A binder for this site on a Rheinheimera acetyltransferase faces mixed chemistry: greasy side chains sit among acids and bases, so covering the one can mean burying or repelling the other. Every structure and outcome here is a model's prediction, untested by experiment.

The target: MKNVVLLGAGGHAKVVLDALQLSGYRVNGVISPDLVAMKATHWRGLPVLGADDALNLLSQETDLLANGLGMLPAQTRRRQLFLDVKMAGFQFVQVLHPAAVISDSAKLGEGVQVFAGAVIQADAEVADNVIINTRAVVEHDTYVGAHSHLAPGAVVCGQVAIGCDVFVGAGATVIQGIRVGDGAVIGAGTAVVRDLRAHIWCRGSTGVCVDKSDTGQIGEQ

The starting 65-residue minibinder: MKLNLPEGVTREDLLEAVEEAVEEYKAAGEMYFDFMLRDKILEKYPGVSEDSARIFVQFWAYLNQ

Predicted complex (target, then binder):
Amino acid sequence: MKNVVLLGAGGHAKVVLDALQLSGYRVNGVISPDLVAMKATHWRGLPVLGADDALNLLSQETDLLANGLGMLPAQTRRRQLFLDVKMAGFQFVQVLHPAAVISDSAKLGEGVQVFAGAVIQADAEVADNVIINTRAVVEHDTYVGAHSHLAPGAVVCGQVAIGCDVFVGAGATVIQGIRVGDGAVIGAGTAVVRDLRAHIWCRGSTGVCVDKSDTGQIGEQ
Amino acid sequence: MKLNLPEGVTREDLLEAVEEAVEEYKAAGEMYFDFMLRDKILEKYPGVSEDSARIFVQFWAYLNQ
Repeated sequence: MKNVVLLGAGGHAKVVLDALQLSGYRVNGVISPDLVAMKATHWRGLPVLGADDALNLLSQETDLLANGLGMLPAQTRRRQLFLDVKMAGFQFVQVLHPAAVISDSAKLGEGVQVFAGAVIQADAEVADNVIINTRAVVEHDTYVGAHSHLAPGAVVCGQVAIGCDVFVGAGATVIQGIRVGDGAVIGAGTAVVRDLRAHIWCRGSTGVCVDKSDTGQIGEQ
Repeated sequence: MKLNLPEGVTREDLLEAVEEAVEEYKAAGEMYFDFMLRDKILEKYPGVSEDSARIFVQFWAYLNQ
């Protein structure tokens, strides 16, 4: 049985820890620069192993990592952590909540996280380091690119292609056959009914989409 | 990053396949995704494992953003 070490100690990390423990994994510690800075020795019953350099104390053969960083709109820190850790020779555990429903024909990448009530249907493919959050749905034959996040209750219909580093906001819907380019941000509750090009921000009703580069800062509306 | 490649297939072969596919998609004005590039590698070099093709495309995409 391999040991799991959790990276990060924020809100998402709590959800990851709960899912790991419900799945019977032994979580041996947490790596968190913030906890080290606070001089915390334990977090949620886990020993604090150190800051980022604590990876040097782990064994690539016996230790699996869990990515405790969430992914907010347009953020790439979760991706960077994943890639840095992979370059250091480690592997990420898949975190599959026991209350998720995952088709036997679905393909899940390394470090994929699927939380309670989520559904992944036939022949879907979910690439590395993706978050399929609470009650999110990935329908048949749909592709979700690496490092993307389907926030709680998001529904991605069949034969959709979601690029890398895409944020699909809570309760958003992407209809069948849509293609969503890398880095797109889909706001909470948005209904996406046409293809979205890379790095576009969509929110509210369909058709209100702006390029991130054109606005500099999408309003907090 | 090290890949397990079949005899006679190199990292340069994979790079060429990806770049050719990207140029074809761009010329056609088509959006492309990592799985499509992976599939192009697997079409051209059936002996390459799905994992190796996937990992190569991810690394290529990271370097080329």

All changes are in the binder, and each mutant is built on the running best, initially the starting design.

Is binding preserved, improved or reduced with leucine in place of both Phe35 and Met36, and glutamate in place of Gln58? Reduced, the model predicts. On helix 2, Leu35 still rests against target Tyr143, and Leu36 makes no lasting contact. On helix 3, Glu58 gains a hydrogen bond to target His147 but trades the one to target Asp128 for a likely repulsion.

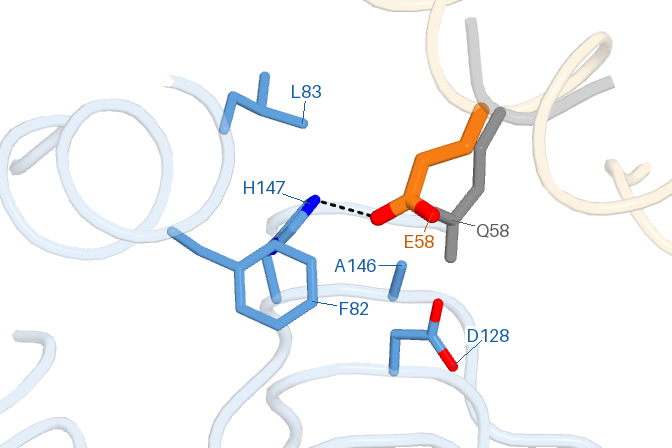
Glutamate in place of Gln58 near target Asp128 and His147, with old side chains gray, new ones orange and target residues blue. Here and below, any dashes link polar atoms that lie close in one sampled model; a bond that most other predictions lack is treated as absent in the text.

What happens to complex formation with asparagine in place of Phe35, valine in place of Tyr62 and glutamate in place of Gln65? It is predicted to be strongly favoured, and this becomes the running best. Asn35 stays against target Tyr143 and adds a hydrogen bond from its own backbone. Position 62 leaves target Gln80 and Leu83 for Arg79, while terminal Glu65 has no steady partner. Smaller side chains may let the helices settle better.

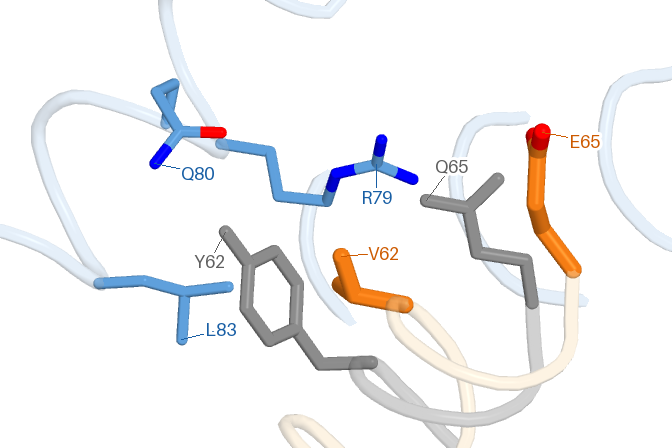
Valine in place of Tyr62 and glutamate in place of Gln65, with target Arg79, Gln80 and Leu83.

Are histidine in place of Arg38 and tyrosine in place of Glu50 deleterious to binding? Yes, as modelled. Salt bridges from Arg38 to target Glu125 and from Glu50 to target Lys107 both disappear. Tyr50's hydrogen bond to Glu125 apparently cannot compensate.

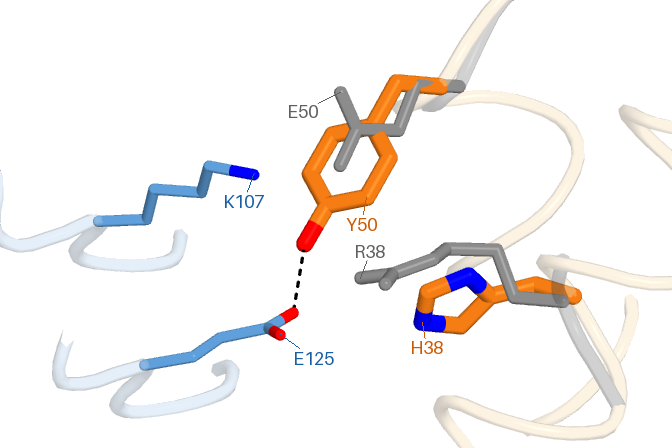
Histidine in place of Arg38 and tyrosine in place of Glu50, with target Lys107 and Glu125.

Do lysine in place of Asp34, arginine in place of Glu50 and tyrosine in place of Phe59 compromise binding relative to the running best? Yes, severely, by prediction. Lys34 still touches target Cys164, and Arg50 pairs with target Glu125 but crowds positive Lys107. Position 59 leaves target Leu83 and Met87, and binder Arg54 loses its salt bridge to target Asp128, suggesting a shifted fit.

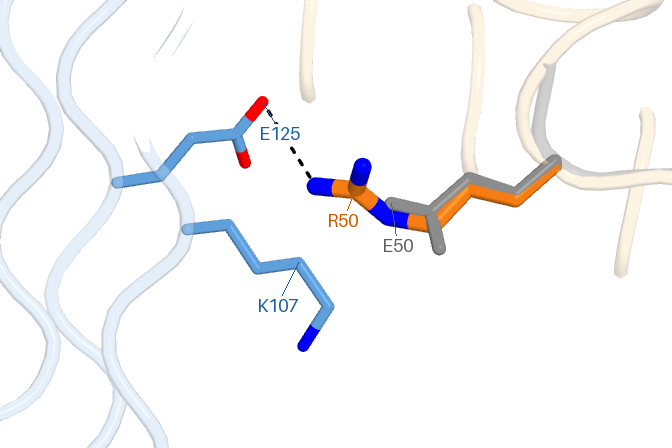
Arginine in place of Glu50 near target Lys107 and Glu125, with the old binder laid onto the new pose.

Is binding preserved, improved or reduced with isoleucine in place of Arg38 and glutamate in place of Arg54? Predicted binding is greatly reduced, and the mutant cannot be placed reliably. The arginines had paired with target Glu125 and Asp128, so losing both probably leaves those acids unanswered.

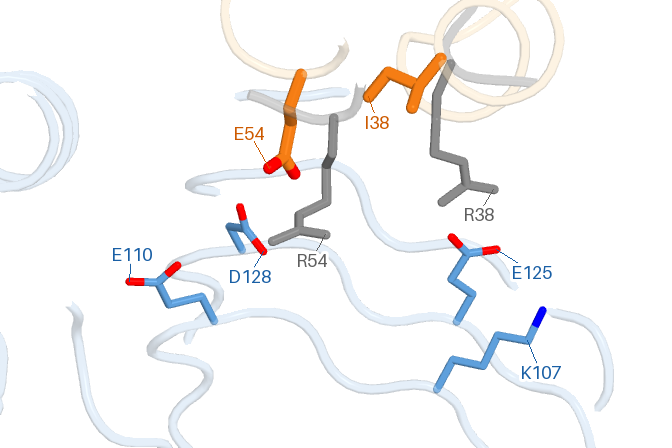
Isoleucine in place of Arg38 and glutamate in place of Arg54, with target Glu125 and Asp128.

How does complex formation fare with glycine in place of Met31 and proline in place of Arg54? It is predicted to be heavily disfavoured, with an uncertain binding position. Glycine lacks the side chain that lay against target Arg179, while proline cannot pair with target Asp128 and may distort helix 3.

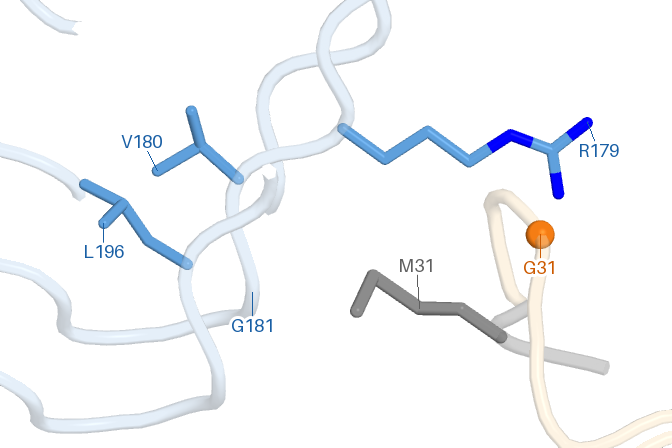
Glycine in place of Met31 near target Arg179, with the mutant laid onto the earlier design's pose.

Are lysine in place of Glu50 and tryptophan in place of Arg54 deleterious? Yes, markedly so in the model. Lys50 only grazes target Lys107. Trp54 covers target Ala127 and Asp128 and hydrogen-bonds to the latter, but the salt bridges at both positions are gone, as is binder Gln58's bond to Asp128. Bulk seems a poor substitute for charge.

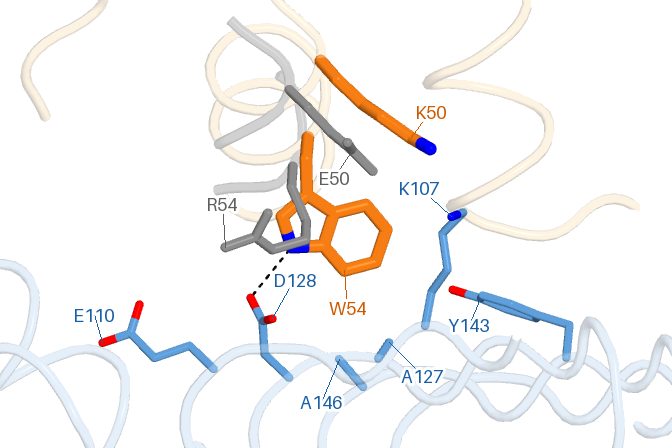
Lysine in place of Glu50 and tryptophan in place of Arg54, with target Lys107, Ala127 and Asp128.

Do leucine in place of Ile55 and histidine in place of Ala61 compromise binding? No, they are a predicted improvement and are carried forward. Leu55 turns a glancing contact with target Lys86 into steady packing, and His61 reaches target Cys164 and Asp182 where alanine had no partner. Either helix 3 change could be helping by filling space.

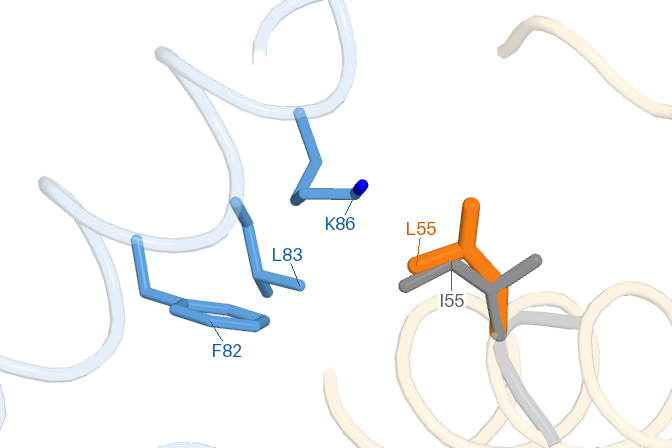
Leucine in place of Ile55, with target Phe82, Leu83 and Lys86.

Is binding preserved, improved or reduced with glutamine in place of Asn35 and aspartate in place of both Glu50 and Arg54? It is expected to be sharply reduced. Gln35 keeps the contacts with target Tyr143, and Asp50 withdraws from target Glu125. The likeliest cause is Asp54, which turns the salt bridge with target Asp128 into a meeting of like charges.

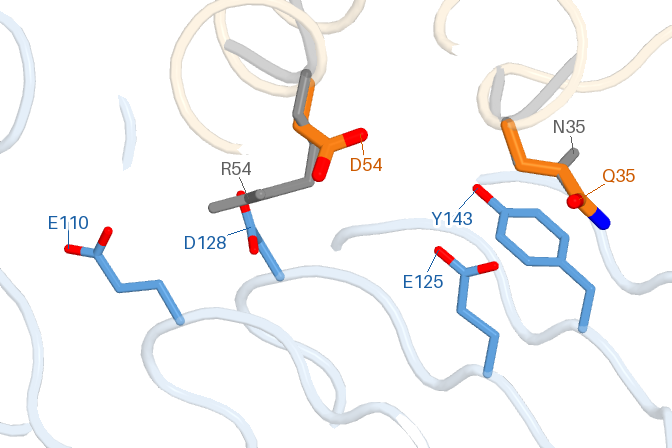
Glutamine in place of Asn35 and aspartate in place of Arg54, with target Tyr143 and Asp128.

What becomes of complex formation with serine in place of Met31 and lysine in place of Arg54? The prediction is that it is disfavoured. Lysine keeps the salt bridge to target Asp128, but serine hardly reaches target Arg179. The cost could lie in that lost packing or in lysine's narrower hydrogen-bonding ability.

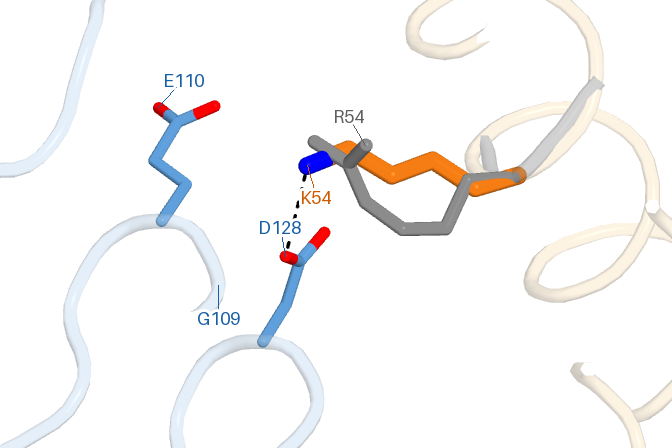
Lysine in place of Arg54, with target Glu110 and Asp128.

Are tyrosine in place of Asp34 and glutamine in place of Glu65 deleterious? Yes, the predicted loss is large, and no dependable pose emerges. In the running best, Glu65 now forms a salt bridge with target Arg79, which glutamine cannot do. Tyrosine may also be too large beside target Cys164.

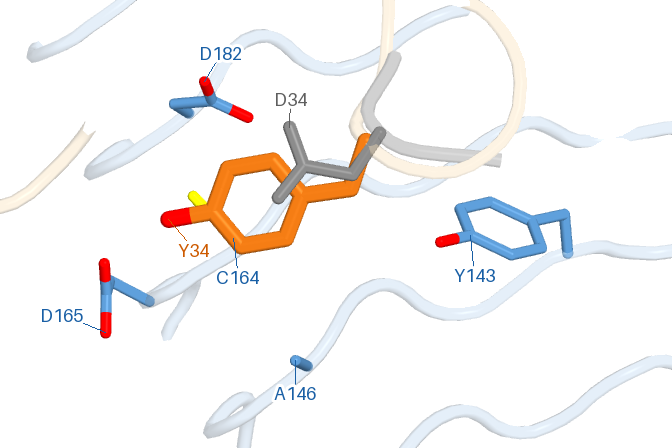
Tyrosine in place of Asp34, with target Cys164 and Asp182.

Do histidine in place of Asp34 and aspartate in place of Glu50 compromise binding? No, predicted binding improves, making this the running best. His34 keeps the contact with target Cys164 without setting a negative charge beside Asp182, and the shorter Asp50 stays clear of target Glu125. Relief of either repulsion could explain the gain.

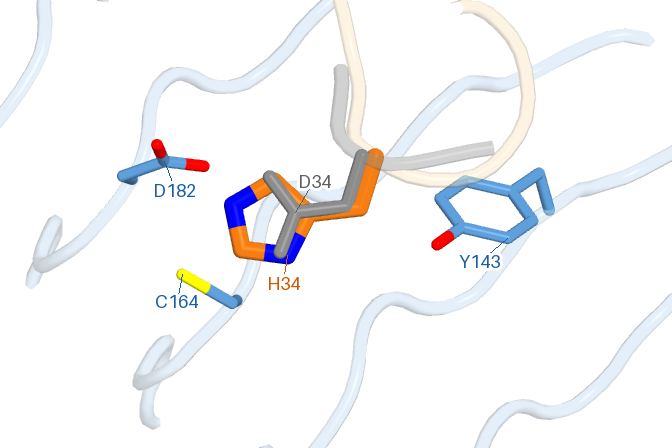
Histidine in place of Asp34, with target Tyr143, Cys164 and Asp182.

Is binding preserved, improved or reduced with isoleucine in place of Phe33, glycine in place of Gln58 and tryptophan in place of Phe59? Computed binding is drastically reduced, and the mutant's placement is unresolved. Three well-connected side chains go together: Phe33 lay among target Tyr143, Ala161, Ile162, Gly163 and Arg179; Gln58 bonded to target Asp128 and His147; and Phe59 covered target Leu83 and Met87. Any of these losses might be responsible.

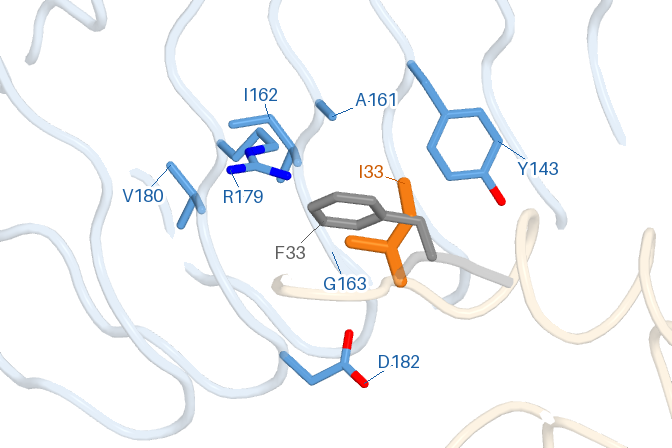
Isoleucine in place of Phe33, with target Tyr143, Ala161, Ile162, Gly163 and Arg179.

How does complex formation respond to histidine in place of Lys2, proline in place of Asp51 and tyrosine in place of Phe59? It is predicted to be essentially unaffected, so the running best stands. His2 and Tyr59 both touch target Met87 and hydrogen-bond to its backbone, while position 51 stays out of contact. The contacts do not explain why the extra bonds bring no gain.

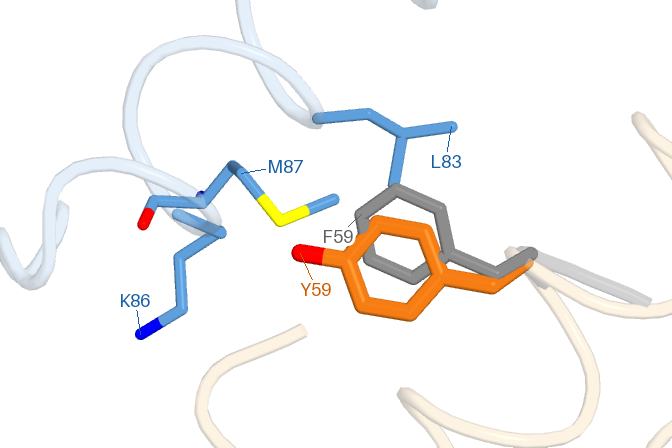
Tyrosine in place of Phe59, with target Leu83, Lys86 and Met87.

Are histidine in place of Lys2, isoleucine in place of Tyr32 and tyrosine in place of Phe59 deleterious? No, they are about neutral in the model, and are not kept. His2 now meets target Gly89, loop position 32 has no steady partner before or after, and Tyr59 retains the ring's packing on target Leu83 and Met87.

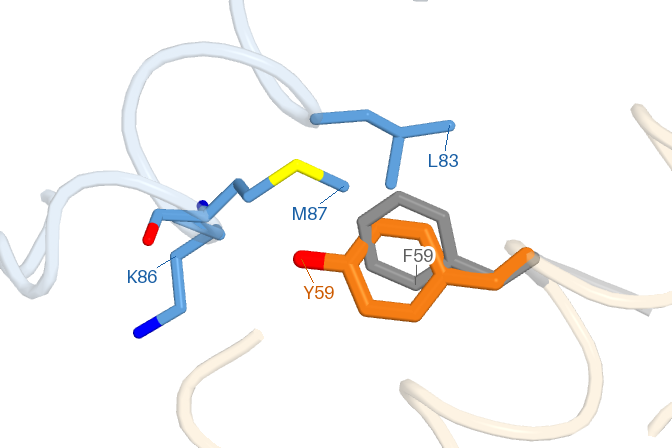
Tyrosine in place of Phe59, alongside target Leu83 and Met87.

Do histidine in place of Lys2 and tyrosine in place of Phe59, on their own, compromise binding? No, this mutant roughly matches the running best in predicted binding without displacing it. His2 only brushes target Met87, and Tyr59 bonds to the backbone of target Leu83 and Met87. Those bonds may merely replace ones to water.

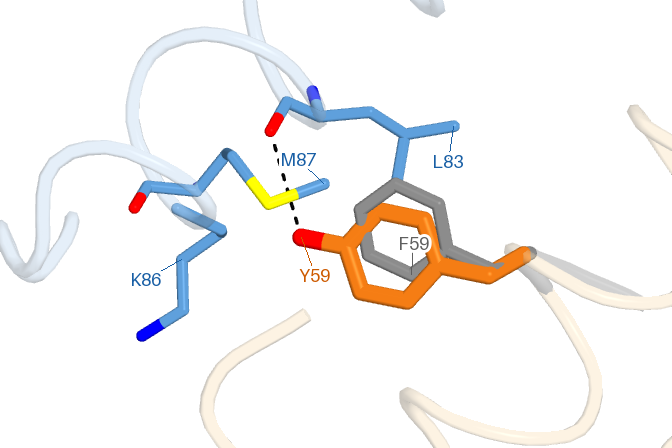
Tyrosine in place of Phe59, near target Leu83, Lys86 and Met87.

The best design overall carries His34, Asn35, Asp50, Leu55, His61, Val62 and Glu65. It has a confidently modelled interface and is predicted to bind far better than the starting design.

Its sequence: MKLNLPEGVTREDLLEAVEEAVEEYKAAGEMYFHNMLRDKILEKYPGVSDDSARLFVQFWHVLNE

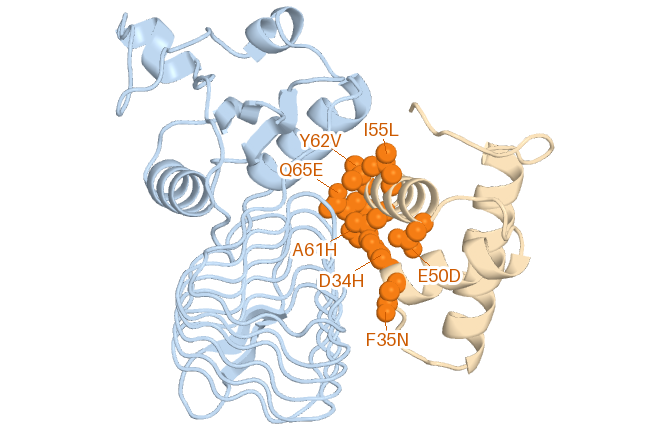
The whole final complex, with the target pale blue, the binder pale orange and side chains that differ from the start as orange spheres.

The predictions favour a binder that answers this target's charges: Arg54 and Gln58 at target Asp128, Arg38 at target Glu125, and Glu65 at target Arg79. For packing, they favour Phe33 against target residues 161–163, Met31 along target Arg179, Leu55 against target Lys86, and phenylalanine or tyrosine at 59 over target Leu83 and Met87. Histidines at 34 and 61 suit target Cys164 and Asp182, with compact Asn35 at target Tyr143 and Val62 at target Arg79.

They disfavour acids facing target Asp128, any tested replacement for Arg54, a short side chain at 31, a basic one at 50, and lysine or tyrosine at 34. Because the changes came in groups, each of these single-position preferences remains an inference.